# Reading an antibody interface, one design at a time

The starting design is an antibody Fv, made of a VH and a VL chain, that sits against a largely helical face of a carrier domain-containing protein from Colwelliaceae. Every structure and binding effect here is computed, not measured.

Target: MLIQQSIIQFIEEKTHCPLIDLTDNLLGTIKSFDFMMLMLELEQKFKLTLPFEQALTANLRQIDEFIFWVEQHHER

Starting design: VH: EVKLQESGPSLVKPSQTLSLTCSVTGDSITSDFWSWIRQFPGNRLEYMGFVLYGGSTYYNPSLKSRISITRDTSKNQYYLDLNSVTTEDTAVYYCANGLLEYWGQGTTVTVSS VL: DIELTQSPATLSVTPGNSVSISCRASQSLDDDDIYADFFWYQQKSHESPRLLIKYTSELNSGIPSRFSGSGSGTDFTLSINSVETEDLAVYFCQQFSVSSQTFGGGTKLEIK

Predicted structure:
């Protein structure tokens, strides 16, 4: 099960819309509280530790940038 | 049913560290992120910070040099440490889950000589 | 930082009448780097706050349908249709963004 699939599925469930463009603004798509729940879900599902303040400083605007950042924490 | 209970001292002297415990029952603390909020005399609420499943934290910038929030998943507890307190830190302290649906009853902490 | 200004500070109402409480944000909560969620709480004397409205307009479980929320941008409203005596409380708004979480100063609802 890929991290990208899980992130896309979460977003589509929250928006009730197909996610067509991964360059869309992440927070503009799901808003702040759902972003926190996405972080929590990813940590639990993939057994990750996702440093929240590092995510803020990484300036992750686009969905594809976030996917890449999460995948970096999955790889050892 | 999720229940939260604050515990700790009710009186702390200026310059000391305020240390509080939140005990969570009815759910694992790994299932949510967990917050501390305080309420000053006169009703003003201040969000202090949170801790995530993996132990990562966020702190209100106004407190960032003095605050620490930690957790112990084996005890199903999370903690607040607030350093170098003054009388302006006198408040009711609440623990709560991430969405703030479940609040503890609150614990009154007075900072006085 | 995002300040929330509630008005009025105190409101007196006769049971059965309807009221509205206003909360104004110092910046639009829909701005690109903010995208904050918005919440309303009720706090009765000697109790913890109780979540009423989540995500601007979604009624929390167990909350009577006489409560409703609306708004966007900088302007948000909590409405209580046909106020009941048990609605005596202080009401708070709150915004939650990834970098800022602030509460309004509160509105005290008194029953005449």
């Amino acid at each position: 099960m890929l991290i990208q699939q899980s992130i896309i599925q979460f977003i589509e469930e929250k928006t009730h819309c197909p996610l067509i463009d991964l360059t869309d603004n992440l927070l503009g798509t799901i808003k702040s509280f759902d972003f926190m729940m996405l972080m929590l879900e990813l940590e639990q599902k993939f057994k990750l530790t996702l440093p929240f303040e590092q995510a803020l400083t990484a300036n992750l605007r686009q969905i594809d940038e976030f996917i890449f950042w999460v995948e970096q924490h999955h790889e050892r | 049913e999720v229940k939260l209970q604050e515990s700790g001292p009710s009186l702390v002297k200026p310059s000391q560290t305020l240390s509080l415990t939140c005990s969570v029952t009815g759910d694992s603390i790994t299932s949510d992120f967990w917050s501390w909020i305080r309420q000053f005399p006169g009703n003003r609420l201040e969000y202090m910070g949170f801790v995530l499943y993996g132990g990562s934290t966020y702190y209100n910038p106004s407190l960032k040099s003095r605050i620490s929030i930690t957790r112990d998943t084996s005890k199903n507890q999370y903690y607040l440490d607030l350093n170098s307190v003054t009388t302006e830190d006198t408040a009711v302290y609440y623990c709560a889950n991430g969405l703030l649906e479940y609040w503890g009853q609150g614990t009154t902490v007075t900072v006085s000589s | 930082d995002i300040e929330l200004t509630q008005s009025p500070a105190t409101l007196s109402v006769t049971p059965g009448n309807s009221v509205s409480i206003s909360c104004r944000a110092s910046q639009s909560l829909d701005d690109d780097d903010i995208y904050a969620d918005f919440f309303w709480y009720q706090q009765k004397s000697h109790e913890s706050p109780r979540l009423l409205i989540k995500y601007t307009s979604e009624l929390n479980s167990g909350i009577p349908s006489r409560f409703s929320g609306s708004g966007s941008g900088t302007d948000f409203t909590l409405s209580i249709n046909s106020v009941e005596t048990e609605d005596l409380a202080v009401y708070f708004c709150q915004q939650f963004s990834v970098s800022s979480q602030t509460f309004g100063g509160g509105t005290k609802l008194e029953i005449k």

Residues are numbered sequentially along each chain, not by an antibody scheme. VH Phe33, Phe50, Leu52 and Tyr58 join VL Phe96 and Val98 in covering a hydrophobic patch that includes target Phe33, Met36 and Phe52. Around it, CDR-H2 hydrogen-bonds to target Glu43 and Phe52, and CDR-L1 to target Ser32 and Phe33. Each new design is built from and compared with the incumbent, the best design so far.

## The hydrophobic patch

Is the binder improved by leucine in place of VH Ser56, which hydrogen-bonds to the target's Phe52 backbone, plus threonine in place of VL Val98, which nestles among target Leu27, Ser32, Phe35, Phe52 and Leu56? It appears not; predicted binding worsens. Leucine rests on target Pro51 and Phe52 without the hydrogen bond, while threonine reaches only target Phe35 and Met36. Either loss could be responsible.

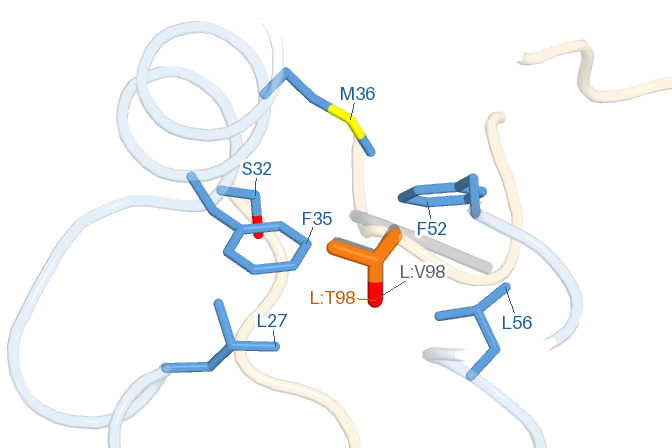
Threonine (orange) in place of VL Val98 (gray), with target Leu27, Ser32, Phe35, Met36, Phe52 and Leu56 in blue. Each close-up shows one of several predicted models, with close polar atoms joined by dashes; the discussion ignores those that don't recur across predictions.

VH Phe50 lies against target Met36 and Phe52, and VH Gly98 grazes target Phe33. Does the antibody bind better with leucine in place of Phe50 and arginine in place of Gly98? No, the prediction is far worse. No reliable pose emerges, so the cause is uncertain, but losing a ring and bringing a charge to an oily surface may both hurt.

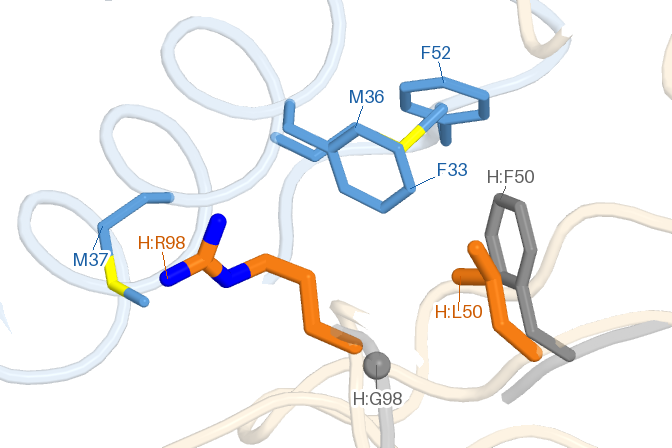
Leucine and arginine in place of VH Phe50 and Gly98, with target Phe33, Met36, Met37 and Phe52.

Up, down or flat: where does binding go with asparagine in place of that same VH Phe50 and threonine in place of VH Asp32, which skims target Leu40? Down, by the prediction. The complex cannot be placed with confidence, though polar asparagine seems a poor partner for methionine and phenylalanine.

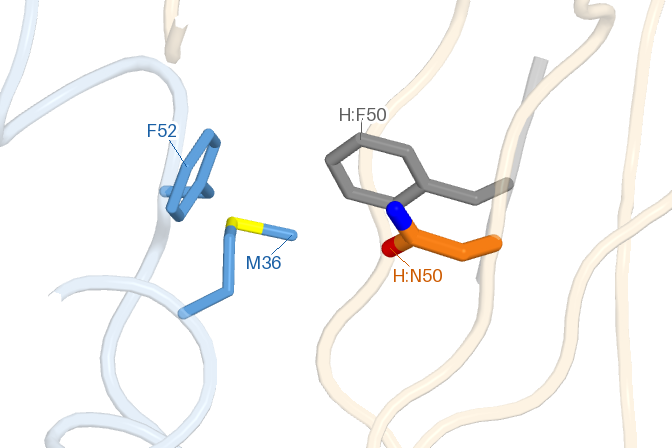
Asparagine in place of VH Phe50, with target Met36 and Phe52.

Suppose you could order alanine in place of VH Phe50 together with isoleucine in place of VL Tyr55, which leans on target Phe33. Would it bind better or worse than the incumbent? Worse; predicted binding drops sharply, again without a dependable pose. VH Phe50 is the common thread in these poorly placed designs, though it never changes alone.

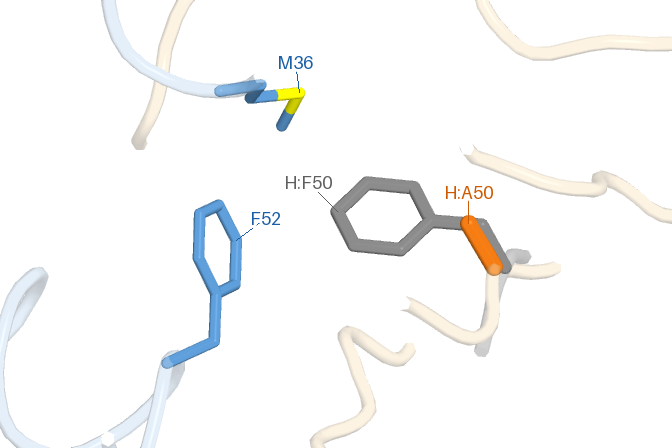
Alanine in place of VH Phe50, with target Met36 and Phe52.

VH Leu52 also touches target Met36 and Phe52. Can you put valine in its place without losing binding? Yes, binding is expected to hold steady, and the starting design remains the incumbent. The shorter side chain only brushes target Leu40 and Glu43, but VH Ser56 now rests against target Phe52 and VL Tyr55 against target Lys31, which may compensate.

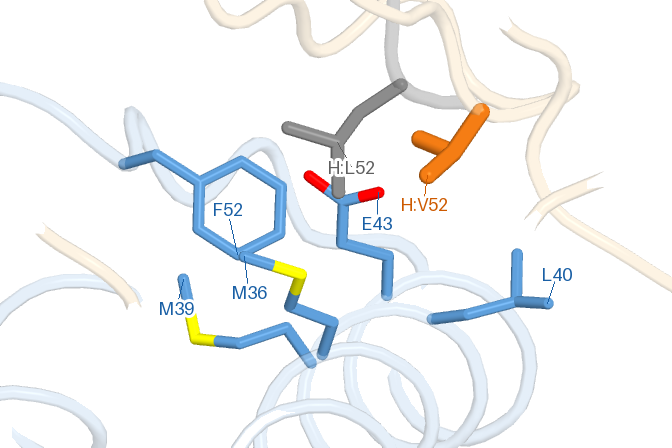
Valine in place of VH Leu52, with target Met36, Met39, Leu40, Glu43 and Phe52.

Is the binder improved by arginine in place of VH Phe33, which covers target Phe33, Met36 and Met37, plus glutamate in place of VL Val98 in its mostly nonpolar niche? It appears not; predicted binding is far worse, with no trustworthy pose. Burying a charge means stripping away its water, a cost that either replacement might incur.

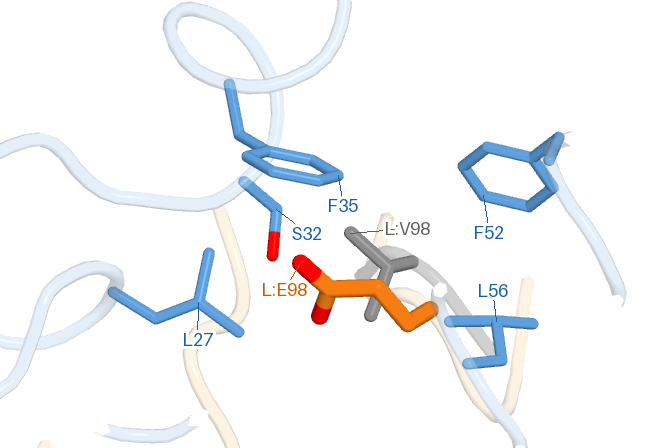
Glutamate in place of VL Val98, laid onto the incumbent's pose, with target Leu27, Ser32, Phe35, Phe52 and Leu56.

## Around target Ser32 and Phe33

Does the antibody bind better with asparagine in place of VL Ser97, which just reaches target Ser32? No, the prediction is about the same. Asparagine makes the same glancing contact, apparently finding no new partner for its amide.

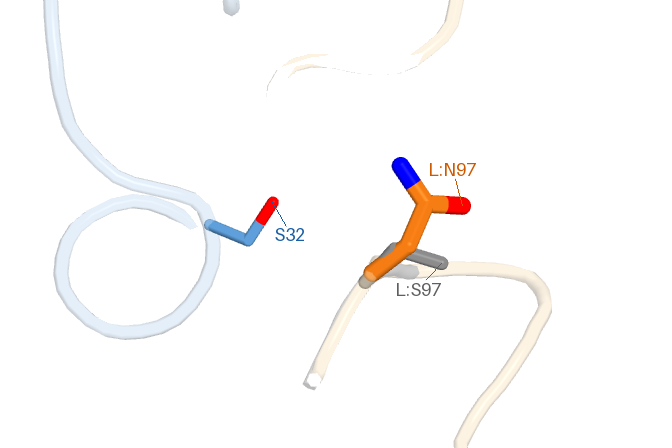
Asparagine in place of VL Ser97, with target Ser32.

VH Gly98 lightly touches target Phe33, and VL Tyr55 presses against it. Does binding go up, down or stay flat with tyrosine in place of Gly98 and isoleucine in place of Tyr55? Computed binding goes down.

The new tyrosine hydrogen-bonds to the target's Phe33 backbone and contacts target Phe33, Met36 and Met37. However, the isoleucine makes no lasting contact, VH Phe33 and VL Phe96 lose target Phe33, and VL Asp37 loses its bond to target Ser32. The added contacts may simply come at the expense of better ones.

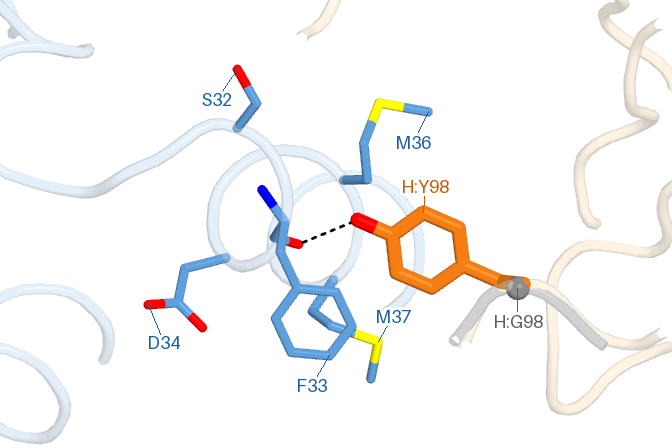
Tyrosine in place of VH Gly98, with target Ser32, Phe33, Asp34, Met36 and Met37.

VL Asp32 has no consistent contact with the target. Would a design with isoleucine in its place bind better or worse than the incumbent? Neither, according to the prediction. Isoleucine merely grazes target Asn25, probably burying too little surface to matter.

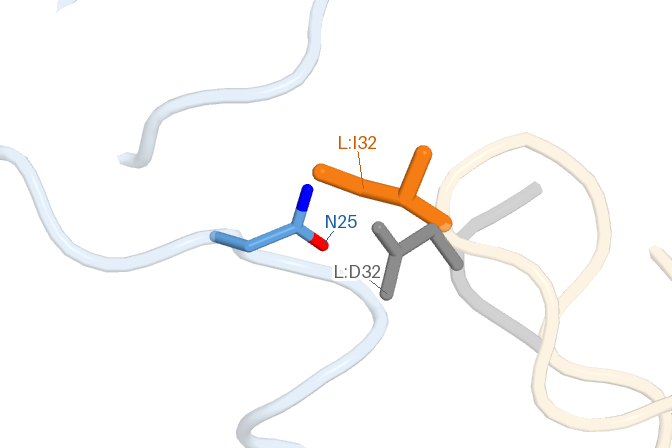
Isoleucine in place of VL Asp32, with target Asn25.

## CDR-H2 and CDR-L3

Can you safely order phenylalanine in place of VH Ser56, the hydrogen-bond partner of the target's Phe52 backbone? No, binding is predicted to drop. There is no convincing pose to inspect, but this replacement stands alone. Like the earlier leucine, it adds bulk and removes a hydroxyl, suggesting that a small hydrogen-bonding side chain suits this exposed backbone.

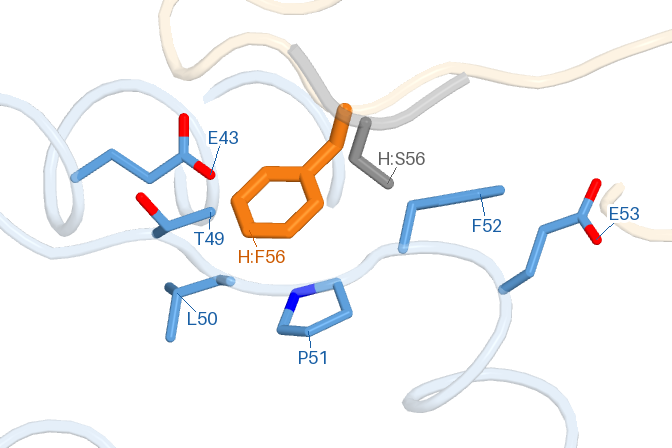
Phenylalanine in place of VH Ser56, laid onto the incumbent's pose, with target Glu43 and Thr49 through Glu53.

Is the binder improved by tyrosine in place of VL Val98, which fills its niche and bonds to target Ser32 through its backbone? It appears not; predicted binding hardly changes. The hydrogen bond goes, as does VH Tyr53's contact with target Glu43, but the new ring keeps target Leu27, Phe35, Phe52 and Leu56 covered. That coverage may matter more than the exact side chain.

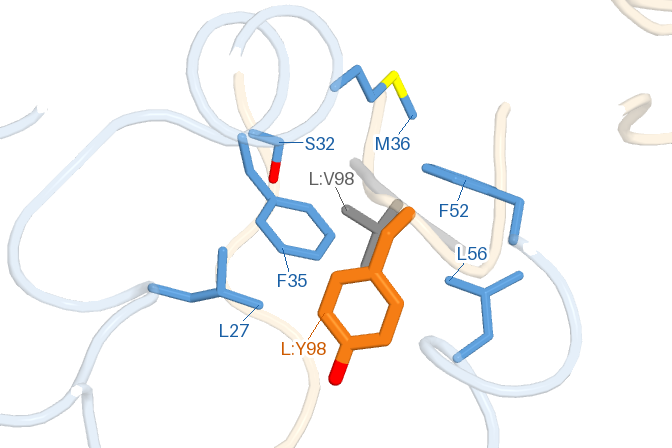
Tyrosine in place of VL Val98, with target Leu27, Ser32, Phe35, Met36, Phe52 and Leu56.

Does the antibody bind better with isoleucine in place of VL Ser97, at the fringe of target Ser32? No, computed binding is about the same. The contact stays faint, although VL Tyr55 picks up target Lys31. With polar and nonpolar replacements both tolerated, this side chain seems to contribute little.

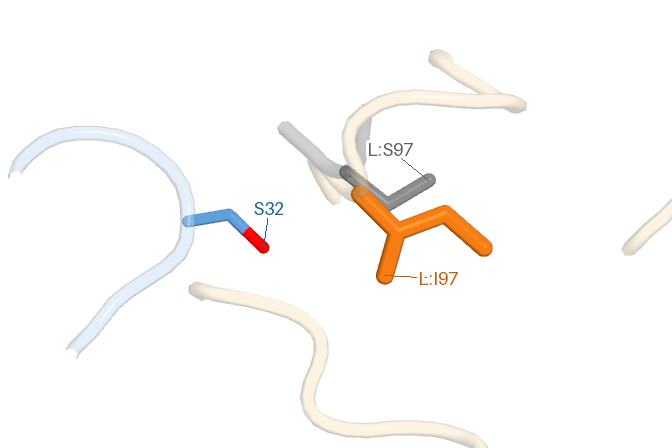
Isoleucine in place of VL Ser97, with target Ser32.

VH Tyr58 lies across target Phe52 and Leu56. Up, down or flat with glycine in its place? Predicted binding goes up, and this design becomes the incumbent. Glycine scarcely reaches target Phe52, so the contacts do not explain the gain. Removing the ring might relieve crowding or let the loop settle differently.

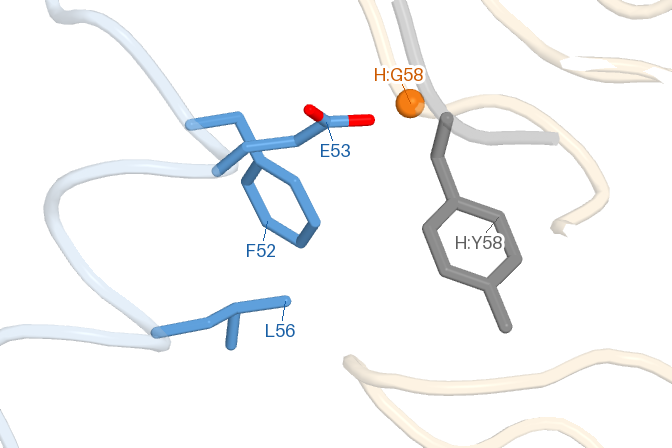
Glycine in place of VH Tyr58, with target Phe52, Glu53 and Leu56.

Consider leucine in place of VH Gly55, which has no regular target contact, and serine in place of the well-surrounded VL Val98. Is that better or worse than the new incumbent? Worse; modelled binding drops. Leucine finds no partner, and serine retains only target Phe35. This echoes threonine and again points to lost hydrophobic coverage, although replacing a loop glycine could carry its own cost.

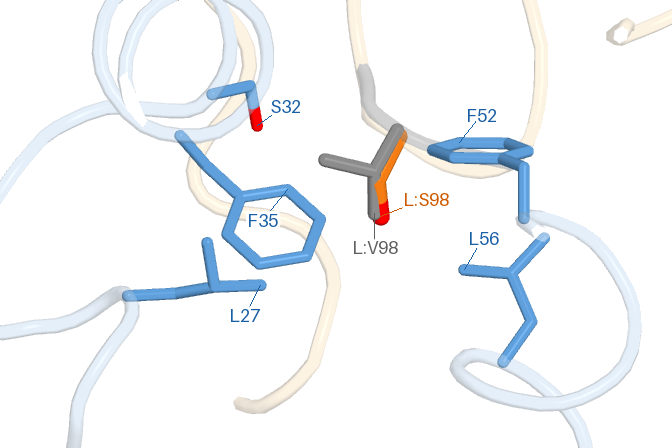
Serine in place of VL Val98, with target Leu27, Ser32, Phe35, Phe52 and Leu56.

In the incumbent, VH Leu52 meets target Met36, Met39 and Glu43, while VH Ser56 bonds to the backbone of target Leu50 and Phe52. Can you order isoleucine in place of Leu52 and arginine in place of Ser56 without worry? No, predicted binding falls steeply.

Isoleucine contacts only target Phe52. Arginine lies along target Thr49 and Pro51, keeping the Leu50 bond but not the Phe52 bond. Despite some new contacts elsewhere, VH Gly54 loses its hydrogen bonds and VH Lys64 its salt bridge to target Glu53, suggesting that the pair unsettles the surrounding polar network.

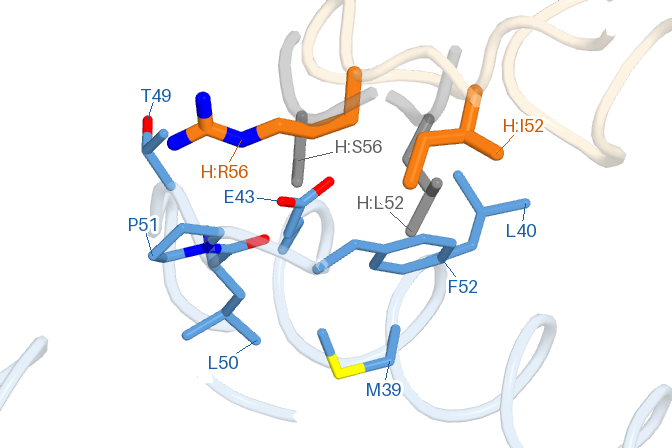
Isoleucine and arginine in place of VH Leu52 and Ser56, with target Met39, Leu40, Glu43 and Thr49 through Phe52.

Is the binder improved by arginine in place of VH Gly54, whose backbone bonds to target Glu43 and Thr49? It appears not; computed binding worsens. Arginine reaches target Glu43, Lys47 and Leu48 and bonds to the Leu48 backbone. But the glycine's bonds disappear, along with those from VH Ser56 to target Phe52 and VL Ile34 to target Ser32. Glycine probably allows a close approach that arginine cannot match.

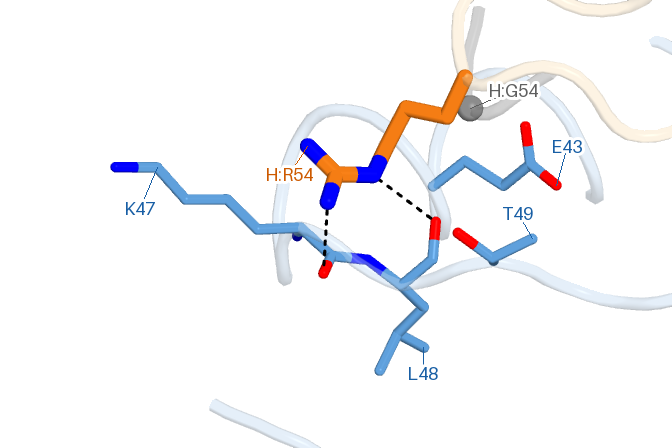
Arginine in place of VH Gly54, with target Glu43, Lys47, Leu48 and Thr49.

## CDR-H3 and CDR-L1

VH Leu99 rests on target Phe33, and VL Asp32 now brushes target Arg61. Does the antibody bind better with alanine in place of Leu99 and glycine in place of Asp32? Yes, predicted binding improves, and both replacements enter the incumbent.

Alanine still contacts target Phe33, while glycine skims target Asn25 and Gly28. VL Asp33 gains a hydrogen bond to target Asn25, VL Tyr35 shifts from target Leu27 and Gly28 to Ile30 and Lys31, and VL Ile34 gives up its bond to target Ser32. A more flexible CDR-L1 may fit better, but neither replacement can be credited alone.

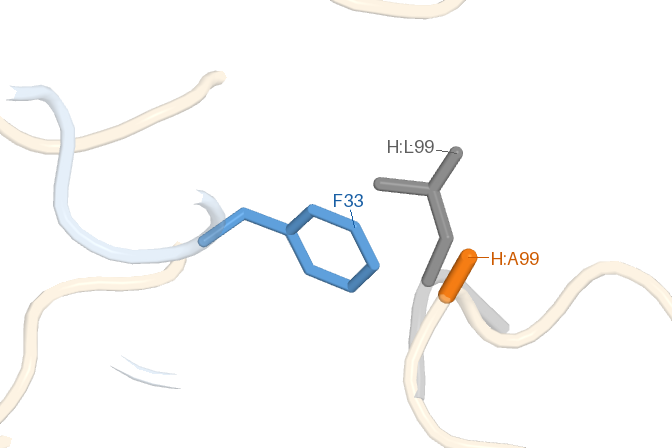
Alanine in place of VH Leu99, with target Phe33.

## The whole interface

The best design overall carries glycine in place of VH Tyr58, alanine in place of VH Leu99 and glycine in place of VL Asp32. It is predicted to bind far better than the start, with moderate confidence in the modelled interface.

Final design: VH: EVKLQESGPSLVKPSQTLSLTCSVTGDSITSDFWSWIRQFPGNRLEYMGFVLYGGSTGYNPSLKSRISITRDTSKNQYYLDLNSVTTEDTAVYYCANGALEYWGQGTTVTVSS VL: DIELTQSPATLSVTPGNSVSISCRASQSLDDGDIYADFFWYQQKSHESPRLLIKYTSELNSGIPSRFSGSGSGTDFTLSINSVETEDLAVYFCQQFSVSSQTFGGGTKLEIK

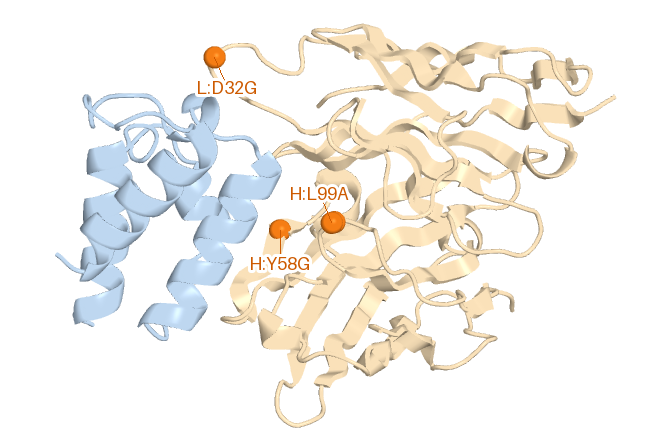
The final complex, with the target pale blue, the binder pale orange and the changed side chains as orange spheres.

The predictions favor hydrophobic cover over target Phe33, Met36 and Phe52. That means keeping the rings of VH Phe33, VH Phe50 and VL Phe96, and a side chain with enough nonpolar surface at VL position 98, where valine and tyrosine both serve. Charged or small polar residues are best avoided here, though that evidence comes from paired replacements, and VL Phe96 is never varied.

At the rim, they favor hydrogen bonds involving backbone: glycine at VH 54 and serine at VH 56, with VL Tyr35 and Asp37 holding the target's Ser32 and Phe33 stretch. Bulk at those two VH positions fares poorly even when it adds contacts, whereas VL 97 tolerates change. In these predictions, the target prefers an intact hydrophobic center with small residues around it, including glycine at VH 58 and, taken together, alanine at VH 99 and glycine at VL 32.